# Reading a Binding Site: A Small Protein Against a Hydrolase-Domain Surface

How does a small protein hold a surface that mixes greasy patches, charged side chains and strand backbone? Nonpolar groups need cover, charges need partners, and backbone hydrogen bonds need good alignment. This site poses all three demands at once. It belongs to a 3-keto-disaccharide hydrolase domain-containing protein from an Acidobacteriota bacterium, and the binder is a 64-residue minibinder.

Structures and effects here are computed, not measured: each reported effect rests on how a structure prediction model scores the interface.

Target sequence: MTISLLLLLATLPFSLWQNTPTTPVKGPLGIFEAASDVGKDLRPGTATYDAEKDEYRMTGGGANMWGNNDGFHFAYNRVSGDKLKLMARVRLFPSDGDPHRKAGLMIRESLEPDSPYVDAVIHADGLTSLQYRETKGGETREVKAQTPTKGPFRLILGRDGTRFTLWIESTDAKPTEAGSVEVKLPTSAYAGLVVCAHNAAKLEMAEFREVRMER

Starting binder, the first parent: MREKVKEAFKEIKENSDKLPLKGNVYFKIDGKWVELPLDREDPKKFLEDLPERQESVIRLLEAD

The two are predicted to dock like this:
Amino acid sequence: MTISLLLLLATLPFSLWQNTPTTPVKGPLGIFEAASDVGKDLRPGTATYDAEKDEYRMTGGGANMWGNNDGFHFAYNRVSGDKLKLMARVRLFPSDGDPHRKAGLMIRESLEPDSPYVDAVIHADGLTSLQYRETKGGETREVKAQTPTKGPFRLILGRDGTRFTLWIESTDAKPTEAGSVEVKLPTSAYAGLVVCAHNAAKLEMAEFREVRMER
Amino acid sequence: MREKVKEAFKEIKENSDKLPLKGNVYFKIDGKWVELPLDREDPKKFLEDLPERQESVIRLLEAD
Repeated sequence: MTISLLLLLATLPFSLWQNTPTTPVKGPLGIFEAASDVGKDLRPGTATYDAEKDEYRMTGGGANMWGNNDGFHFAYNRVSGDKLKLMARVRLFPSDGDPHRKAGLMIRESLEPDSPYVDAVIHADGLTSLQYRETKGGETREVKAQTPTKGPFRLILGRDGTRFTLWIESTDAKPTEAGSVEVKLPTSAYAGLVVCAHNAAKLEMAEFREVRMER
Repeated sequence: MREKVKEAFKEIKENSDKLPLKGNVYFKIDGKWVELPLDREDPKKFLEDLPERQESVIRLLEAD
């Protein structure tokens, strides 16, 4: 059995890849270009991608994605334009960790811990919500979503200009709108997958399937 | 699988002085890609984080 070590140069122009034709080749992290921790004094996150199953797994630390000092693990692409849909079926793995630990989809202005953003996250306690920060350094706010009482569902986070919408899609049903917010994010942003442990001393794990990004 | 992950992390540690200042480390274990971010502003922290990242990779690859 051979172990392969592949190093990718991160200095290639990001905009070149974003302007590639409509059928992009998936890389070592699937549709995402990189992953990194946002914030300081958190346990180090890690990501894996199974190309056969088209399945992403992540560990993430961090004390919270609330207030204005975020800590989490982020797998992302740099995106441009004012229209985007990001979709995933998200599973938080069982643990004895914080019931507020969360995972989901995010569109974010910068990689700074106080950046404006909108996310759609599930929590271990069963809450699904849109969370957002309107301005750099500002407060975090939340719109709680109704979710199916049974069965799996997919999160769909859509941007149309300054309007961000969460749809919930259960098996055999059309997506239903579960909330929306108005946030002025720039057209140049980061979009992807997040995991936050909601405890600075822990790492929590999530799995993402049926991941799509449409521009 | 644990041994392959340990071997990969040993190779990363032994070659850490050859890694670029920015970017990501990618490697493949049993058909699955692993991504590790580089924190090149603090190379000592990168090395200090490797044991926990090794355990995280094992968790990610083994989980049902």

## Helix 2, strand 2 and the ends of the chain

What happens when two small residues near the binder's C-terminus become aromatic, Ser56 to Tyr on helix 2 and Ala63 to Tyr in the tail?

Result: The mutant ranks far worse, and the parent stays. In the parent, Ser56 packs on target Thr59, while Ala63 packs on target Phe93 and Met205 and its backbone hydrogen-bonds to Arg57. The mutant has no reliable predicted placement, so its new contacts can't be read. Two much larger side chains may simply not fit, though that is an inference.

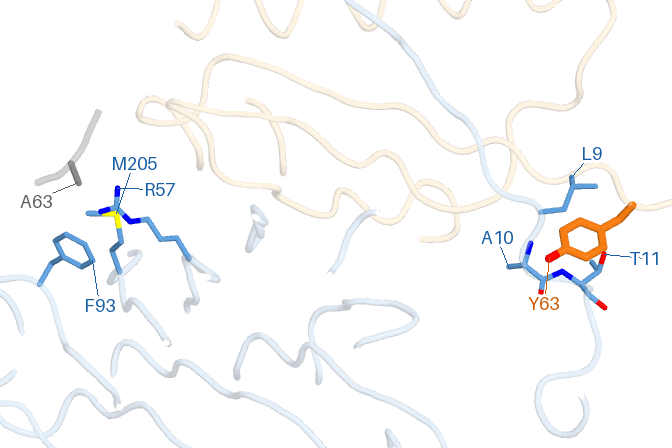
Close-up of Ala63 to Tyr laid onto the earlier design's pose, old side chain gray, new one orange, and target residues, including Arg57, Phe93 and Met205, blue. Dashes in these pictures mark polar contacts in a single prediction; the text goes by what most predictions agree on, which may be fewer bonds.

How does the parent respond to Glu35 to Lys on strand 2 together with Ala63 to Ser?

Result: Predicted affinity is far lower, and the parent is kept. Binder Glu35 packs on target Leu29 and Ala35 and pairs backbone to backbone with target Ala47. The model can't place this mutant dependably. Lys reverses the charge beside nonpolar neighbors, but Glu was charged too, so the contacts give no clear reason.

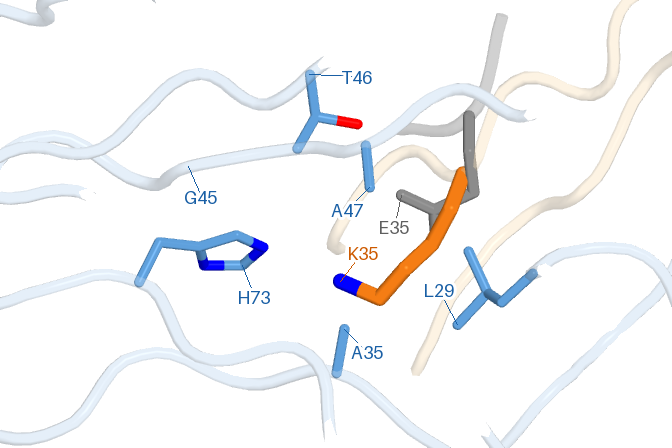
Close-up of Glu35 to Lys, with target residues including Leu29, Ala35 and Ala47.

Now take three mutations: Lys4 to Arg and Glu7 to Asp on helix 1, and Pro37 to Lys at the end of strand 2. Better or worse?

Result: This is computed to be strongly unfavorable, so nothing is carried forward. Lys4 had packed on target Met1, Glu7 had only grazed Ile3, and Pro37 had packed on Ser36. Two mutations conserve charge, while Pro37 to Lys adds one. With no trustworthy pose, the contacts don't show which matters.

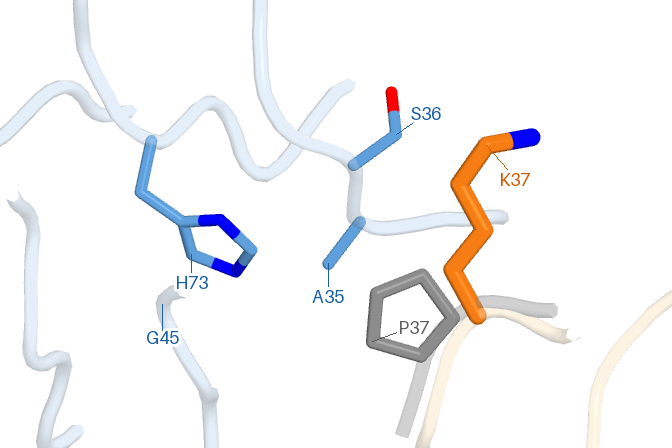
Close-up of Pro37 to Lys, with target residues Ala35, Ser36, Gly45 and His73.

## Charged positions and the tail

Can Lys32 on strand 2 become Arg while Glu52 on helix 2 becomes Met?

Result: The mutant ranks much lower, leaving the parent in place. Lys32 packs on target Asp50, and Arg would keep its positive charge. Glu52 packs on target Arg43, Pro44 and Leu203 and forms a salt bridge with Arg43. Met can't form that bridge, a likely contributor, although the predicted pose is too uncertain to confirm it.

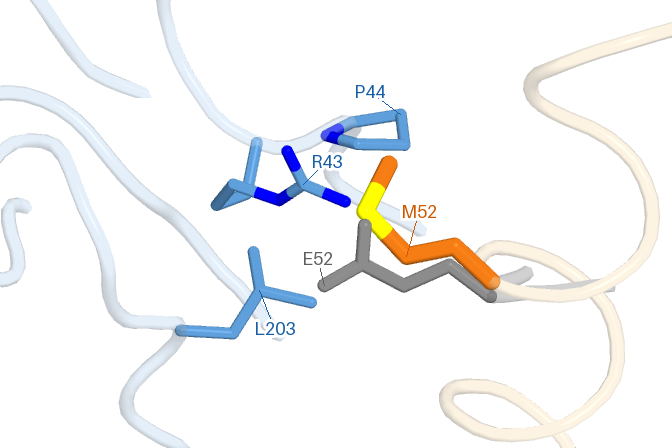
Close-up of Glu52 to Met laid onto the earlier design's pose, with target residues Arg43, Pro44 and Leu203.

What if Ala63 becomes Leu, alongside Glu7 to Asp?

Result: Predicted affinity is essentially unchanged, and the parent stays. Leu63 keeps every contact Ala63 had: packing on target Phe93 and Met205, and the backbone hydrogen bond to Arg57. Asp7 loses the faint touch on Ile3, and binder Tyr26 gives up its contacts with target Leu6. A larger nonpolar side chain seems tolerable at 63.

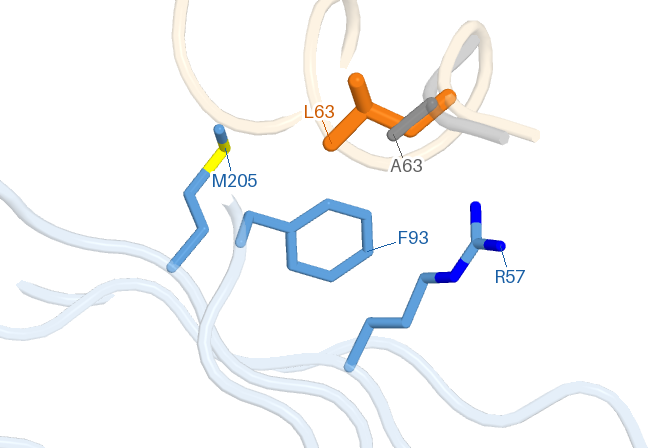
Close-up of Ala63 to Leu, with target residues Arg57, Phe93 and Met205.

Strand 1 carries Lys22 and Lys28. What follows if both become Glu?

Result: The pair is computed to be highly unfavorable and is dropped. Lys22 only brushes target Ala10, and Lys28 only brushes Ile3 and Ser4. The mutant loses its dependable pose. Both charges are reversed, yet contacts this slight don't explain so large a drop.

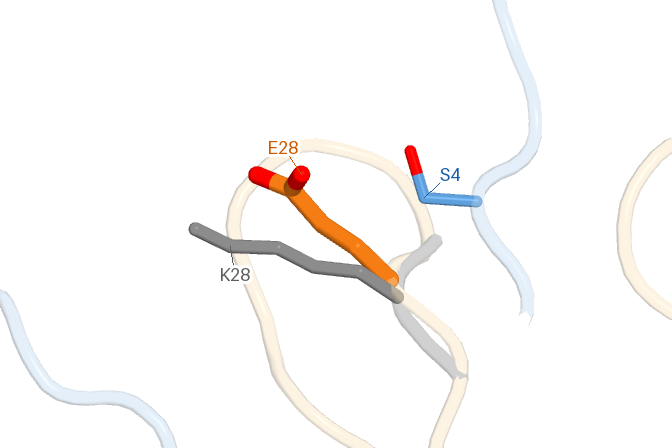
Close-up of Lys28 to Glu laid onto the earlier design's pose, with target residue Ser4.

## Helix 2 and strand 2

Two helix 2 residues change together: Glu52 to Tyr and Leu60 to Asn. What is the effect?

Result: The mutant ranks far lower, so the parent remains. Leu60 packs on a broad target patch: Thr46, Ala47, Thr48, Arg57, Met58, Thr59 and Met205. Glu52 holds the salt bridge with Arg43. No firm pose emerges for the mutant. Polar Asn probably suits that patch less well than Leu, but the loss of Glu52 is mixed in.

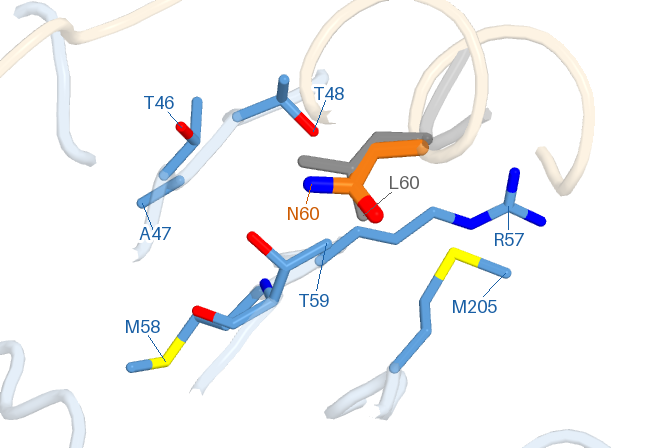
Close-up of Leu60 to Asn laid onto the earlier design's pose, with target residues including Thr46, Arg57, Met58 and Met205.

What happens with Ala8 to Val on helix 1, and Trp33 to Thr and Glu35 to Ser on strand 2?

Result: Predicted affinity is higher, and all three mutations enter the new parent. Thr33 gives up Trp's packing on target Pro28 and Tyr49 but keeps the backbone pairing with Tyr49. Ser35 still packs on Leu29 and pairs with Ala47, losing only Ala35. Val8 makes no steady contact. The pose shifts: Tyr26 loses contacts with Leu6 and Leu8, while Asn24 gains packing on Ala34. Removing a charge beside Leu29 may help, but the three effects can't be separated.

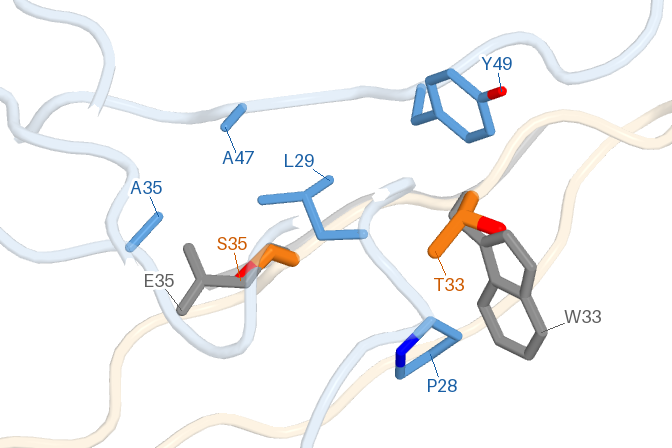
Close-up of Trp33 to Thr and Glu35 to Ser, the old binder laid onto the new pose, with target residues Pro28, Leu29, Ala35, Ala47 and Tyr49.

## Helix 2 and the C-terminal tail

In this new parent, how do Leu60 to Ser and Asp64 to Arg fare?

Result: They rank worse, and the parent is unchanged. Ser60 loses all of Leu60's side-chain packing, keeping only the backbone hydrogen bond to target Arg57. Residue 64 likewise keeps its backbone bond to Arg91. Binder Val57 gains packing on Thr46 as the pose shifts. The small, polar Ser probably covers too little, though Arg64 may also contribute.

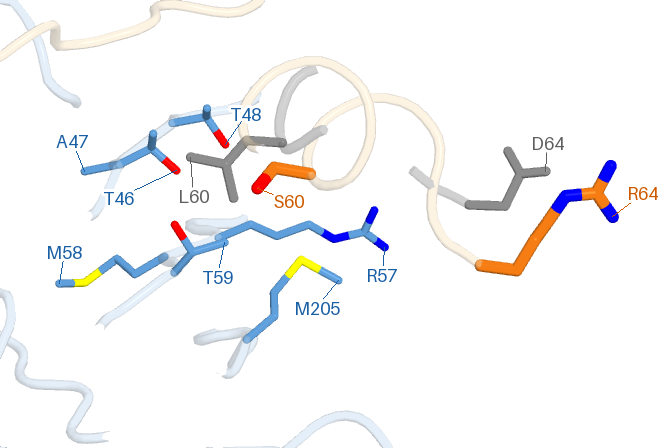
Close-up of Leu60 to Ser and Asp64 to Arg, with target residues including Thr46, Arg57, Met58 and Met205.

Does Ala63 to Ile help when combined with Met1 to Phe and Asp30 to Ser?

Result: The combination is computed to be unfavorable, and the parent holds. Ile63 preserves Ala63's contacts, and residues 1 and 30 touch nothing steadily before or after. Elsewhere, Arg53 loses its salt bridge with target Asp37 and Ser56 its packing on Thr59, while Arg59 gains Met205. The contacts don't identify a culprit.

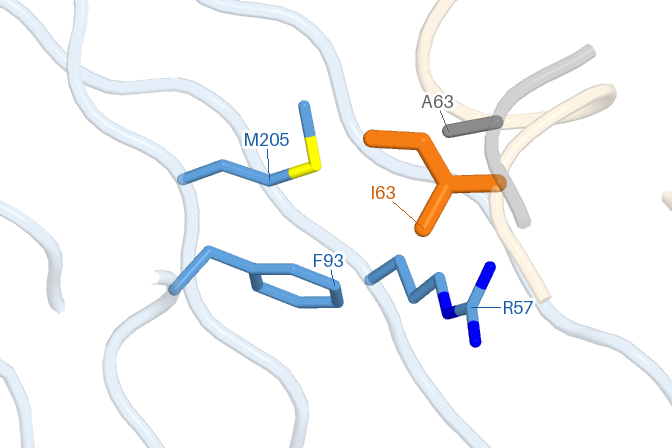
Close-up of Ala63 to Ile, with target residues Arg57, Phe93 and Met205.

What if helix 2 takes Asp49 to Met, Glu52 to Leu and Leu60 to Tyr?

Result: Predicted affinity is far lower; the parent survives. Asp49 packs on target Pro44, Glu52 pairs with Arg43, and Leu60 covers its broad patch. The replacements have no dependable pose. Removing the negative charge opposite Arg43 is a plausible cost, but three mutations share the result.

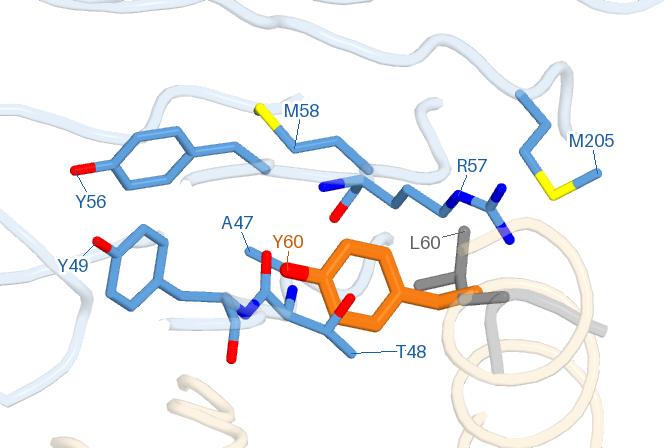
Close-up of Leu60 to Tyr laid onto the earlier design's pose, with target residues including Ala47, Thr48, Arg57, Met58 and Met205.

## The loop after helix 1, the strands and helix 2

Leu19 lies in the loop after helix 1. What do Leu19 to Met and Asp49 to Glu do together?

Result: The mutant ranks lower and is set aside. Leu19 packs on target Trp17 in the parent, whereas Met19 has no steady contact. Glu49 keeps both the negative charge and the packing on Pro44. Ser56 also loses Thr59. The lost contact with Trp17 may contribute.

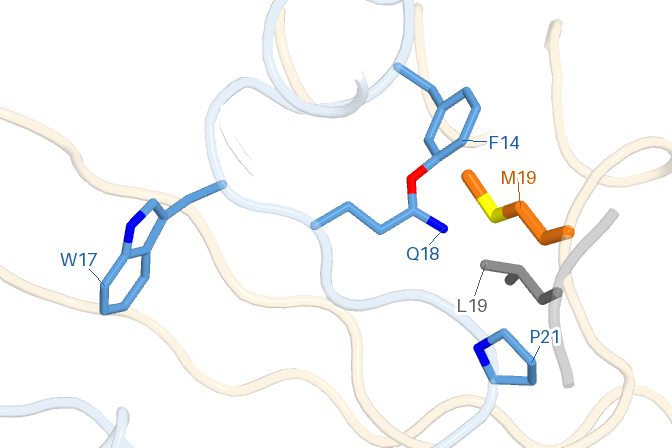
Close-up of Leu19 to Met, with target residues Phe14, Trp17, Gln18 and Pro21.

What does restoring Glu at position 35 do, when Leu61 on helix 2 also becomes Glu?

Result: This ranks far worse, so Ser35 and Leu61 stay. Glu35 regains packing on target Ala35 and keeps Leu29, but the backbone pairing with Ala47 disappears. Residue 61 moves from a light touch on Thr48 to one on Arg57. Leu60 loses Thr46 and Thr48, and Asn24 loses its side-chain hydrogen bond to the backbone of Ala35. New charge near nonpolar contacts may be costly, but the two Glu residues can't be told apart.

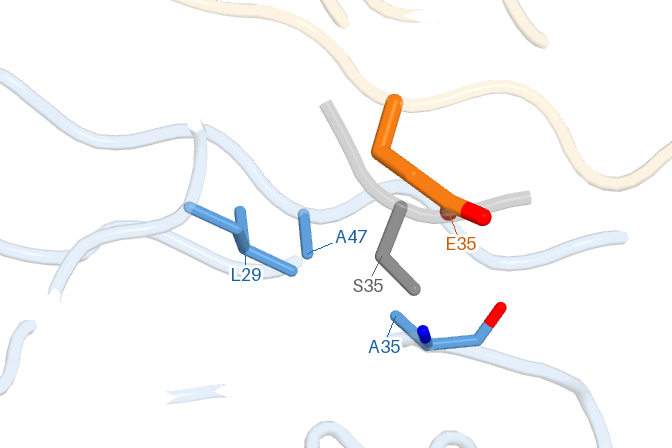
Close-up of Ser35 to Glu, with target residues Leu29, Ala35 and Ala47.

Do Lys18 to Glu on helix 1 and Phe27 to Ile on strand 1 matter?

Result: Hardly at all: the mutant ranks level with the parent, which is retained. Residue 18 has no steady target contact in either version. Ile27 just reaches target Leu5 and Leu6, where Phe27 touched nothing steadily, and Ser56 loses Thr59. These small changes fit a neutral outcome.

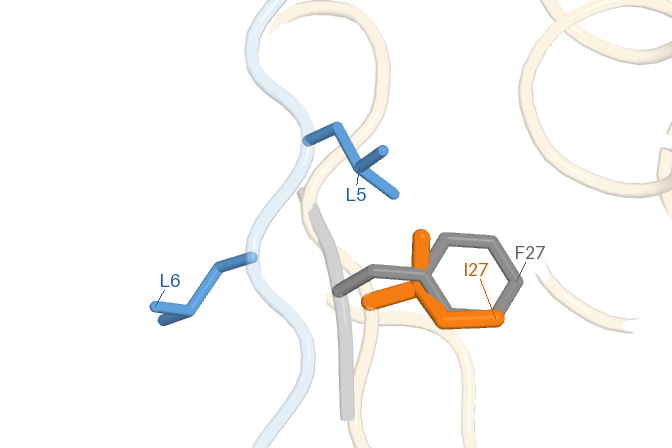
Close-up of Phe27 to Ile, the old binder laid onto the new pose, with target residues Leu5 and Leu6.

## The loop, strand 1 and the start of helix 2

How does the parent take Leu19 to Phe, Lys28 to Arg and Arg53 to Lys?

Result: Predicted affinity is lower, and none of the three is adopted. Phe19 swaps target Trp17 for Thr48 and Met205, and Arg28 gains packing on Ser36. Lys53, however, loses everything Arg53 had: the salt bridge with Asp37, packing on Pro44 and a side-chain hydrogen bond to the backbone of Gly45. That loss probably outweighs the gains.

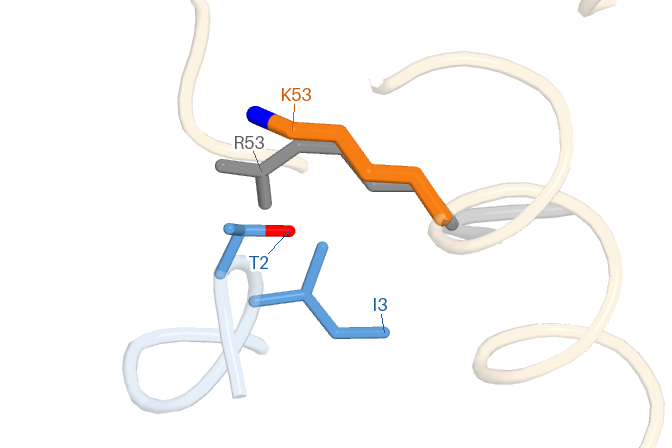
Close-up of Arg53 to Lys, the old binder laid onto the new pose, with target residues Thr2 and Ile3.

What if Arg53 becomes Gln instead, with Pro51 to Lys nearby on helix 2?

Result: The pair is computed to be favorable, and both mutations join the parent. Gln53 loses the salt bridge and the hydrogen bond to Gly45, but keeps Pro44 and adds Thr46. Lys51 makes no steady contact. As the pose shifts, Pro37 packs on target His73 and Val57 on Thr46, while contacts from Asn24, Tyr26 and Ser56 are lost. The new packing may compensate, but the contacts don't fully explain the gain.

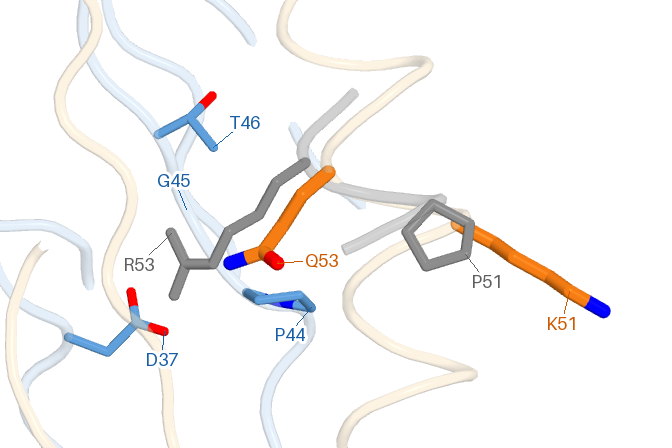
Close-up of Arg53 to Gln and Pro51 to Lys, with target residues Asp37, Pro44, Gly45 and Thr46.

The overall best design is this last parent, carrying Ala8 to Val, Trp33 to Thr, Glu35 to Ser, Pro51 to Lys and Arg53 to Gln. It ranks far better than the start.

Final binder: MREKVKEVFKEIKENSDKLPLKGNVYFKIDGKTVSLPLDREDPKKFLEDLKEQQESVIRLLEAD

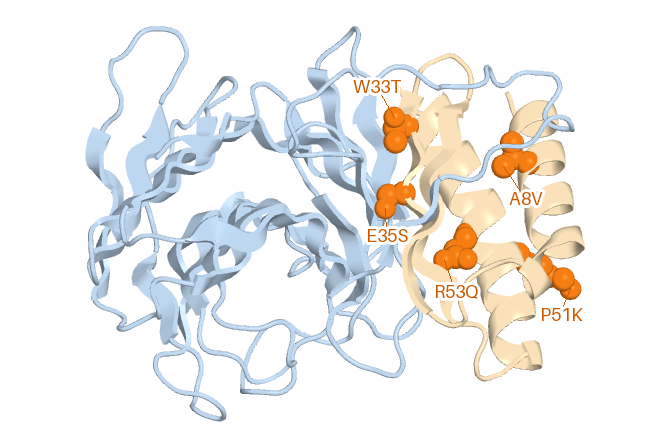
The whole final complex, target pale blue and binder pale orange, with side chains that differ from the start as orange spheres.

## What this target wants from a binder

The predictions favor a broad nonpolar side chain at binder position 60. Leu covers the patch from target Thr46 to Met205, and mutants with Asn, Ser or Tyr there all rank lower, though always alongside other mutations. At 52 they favor Glu, facing target Arg43; every mutant that replaces it ranks far worse, again in combination.

On strand 2, backbone pairing with target Tyr49 and Ala47 persists in the best design. Small Thr33 and Ser35 accompany the first gain, while mutants with Lys35 or a restored Glu35 do badly. At 53, Gln appears in a better mutant and Lys in a worse one, so keeping contact with Pro44 looks more useful than keeping positive charge. Position 63 accepts Ala and apparently Leu; mutants with Tyr, Ser or Ile there rank lower, for reasons that remain mixed.

The predictions advise against trading Glu52 for an uncharged residue, shrinking Leu60, or reversing the strand 1 lysines together. Because most mutations were tested in groups, single mutations at these positions would be the most informative next test.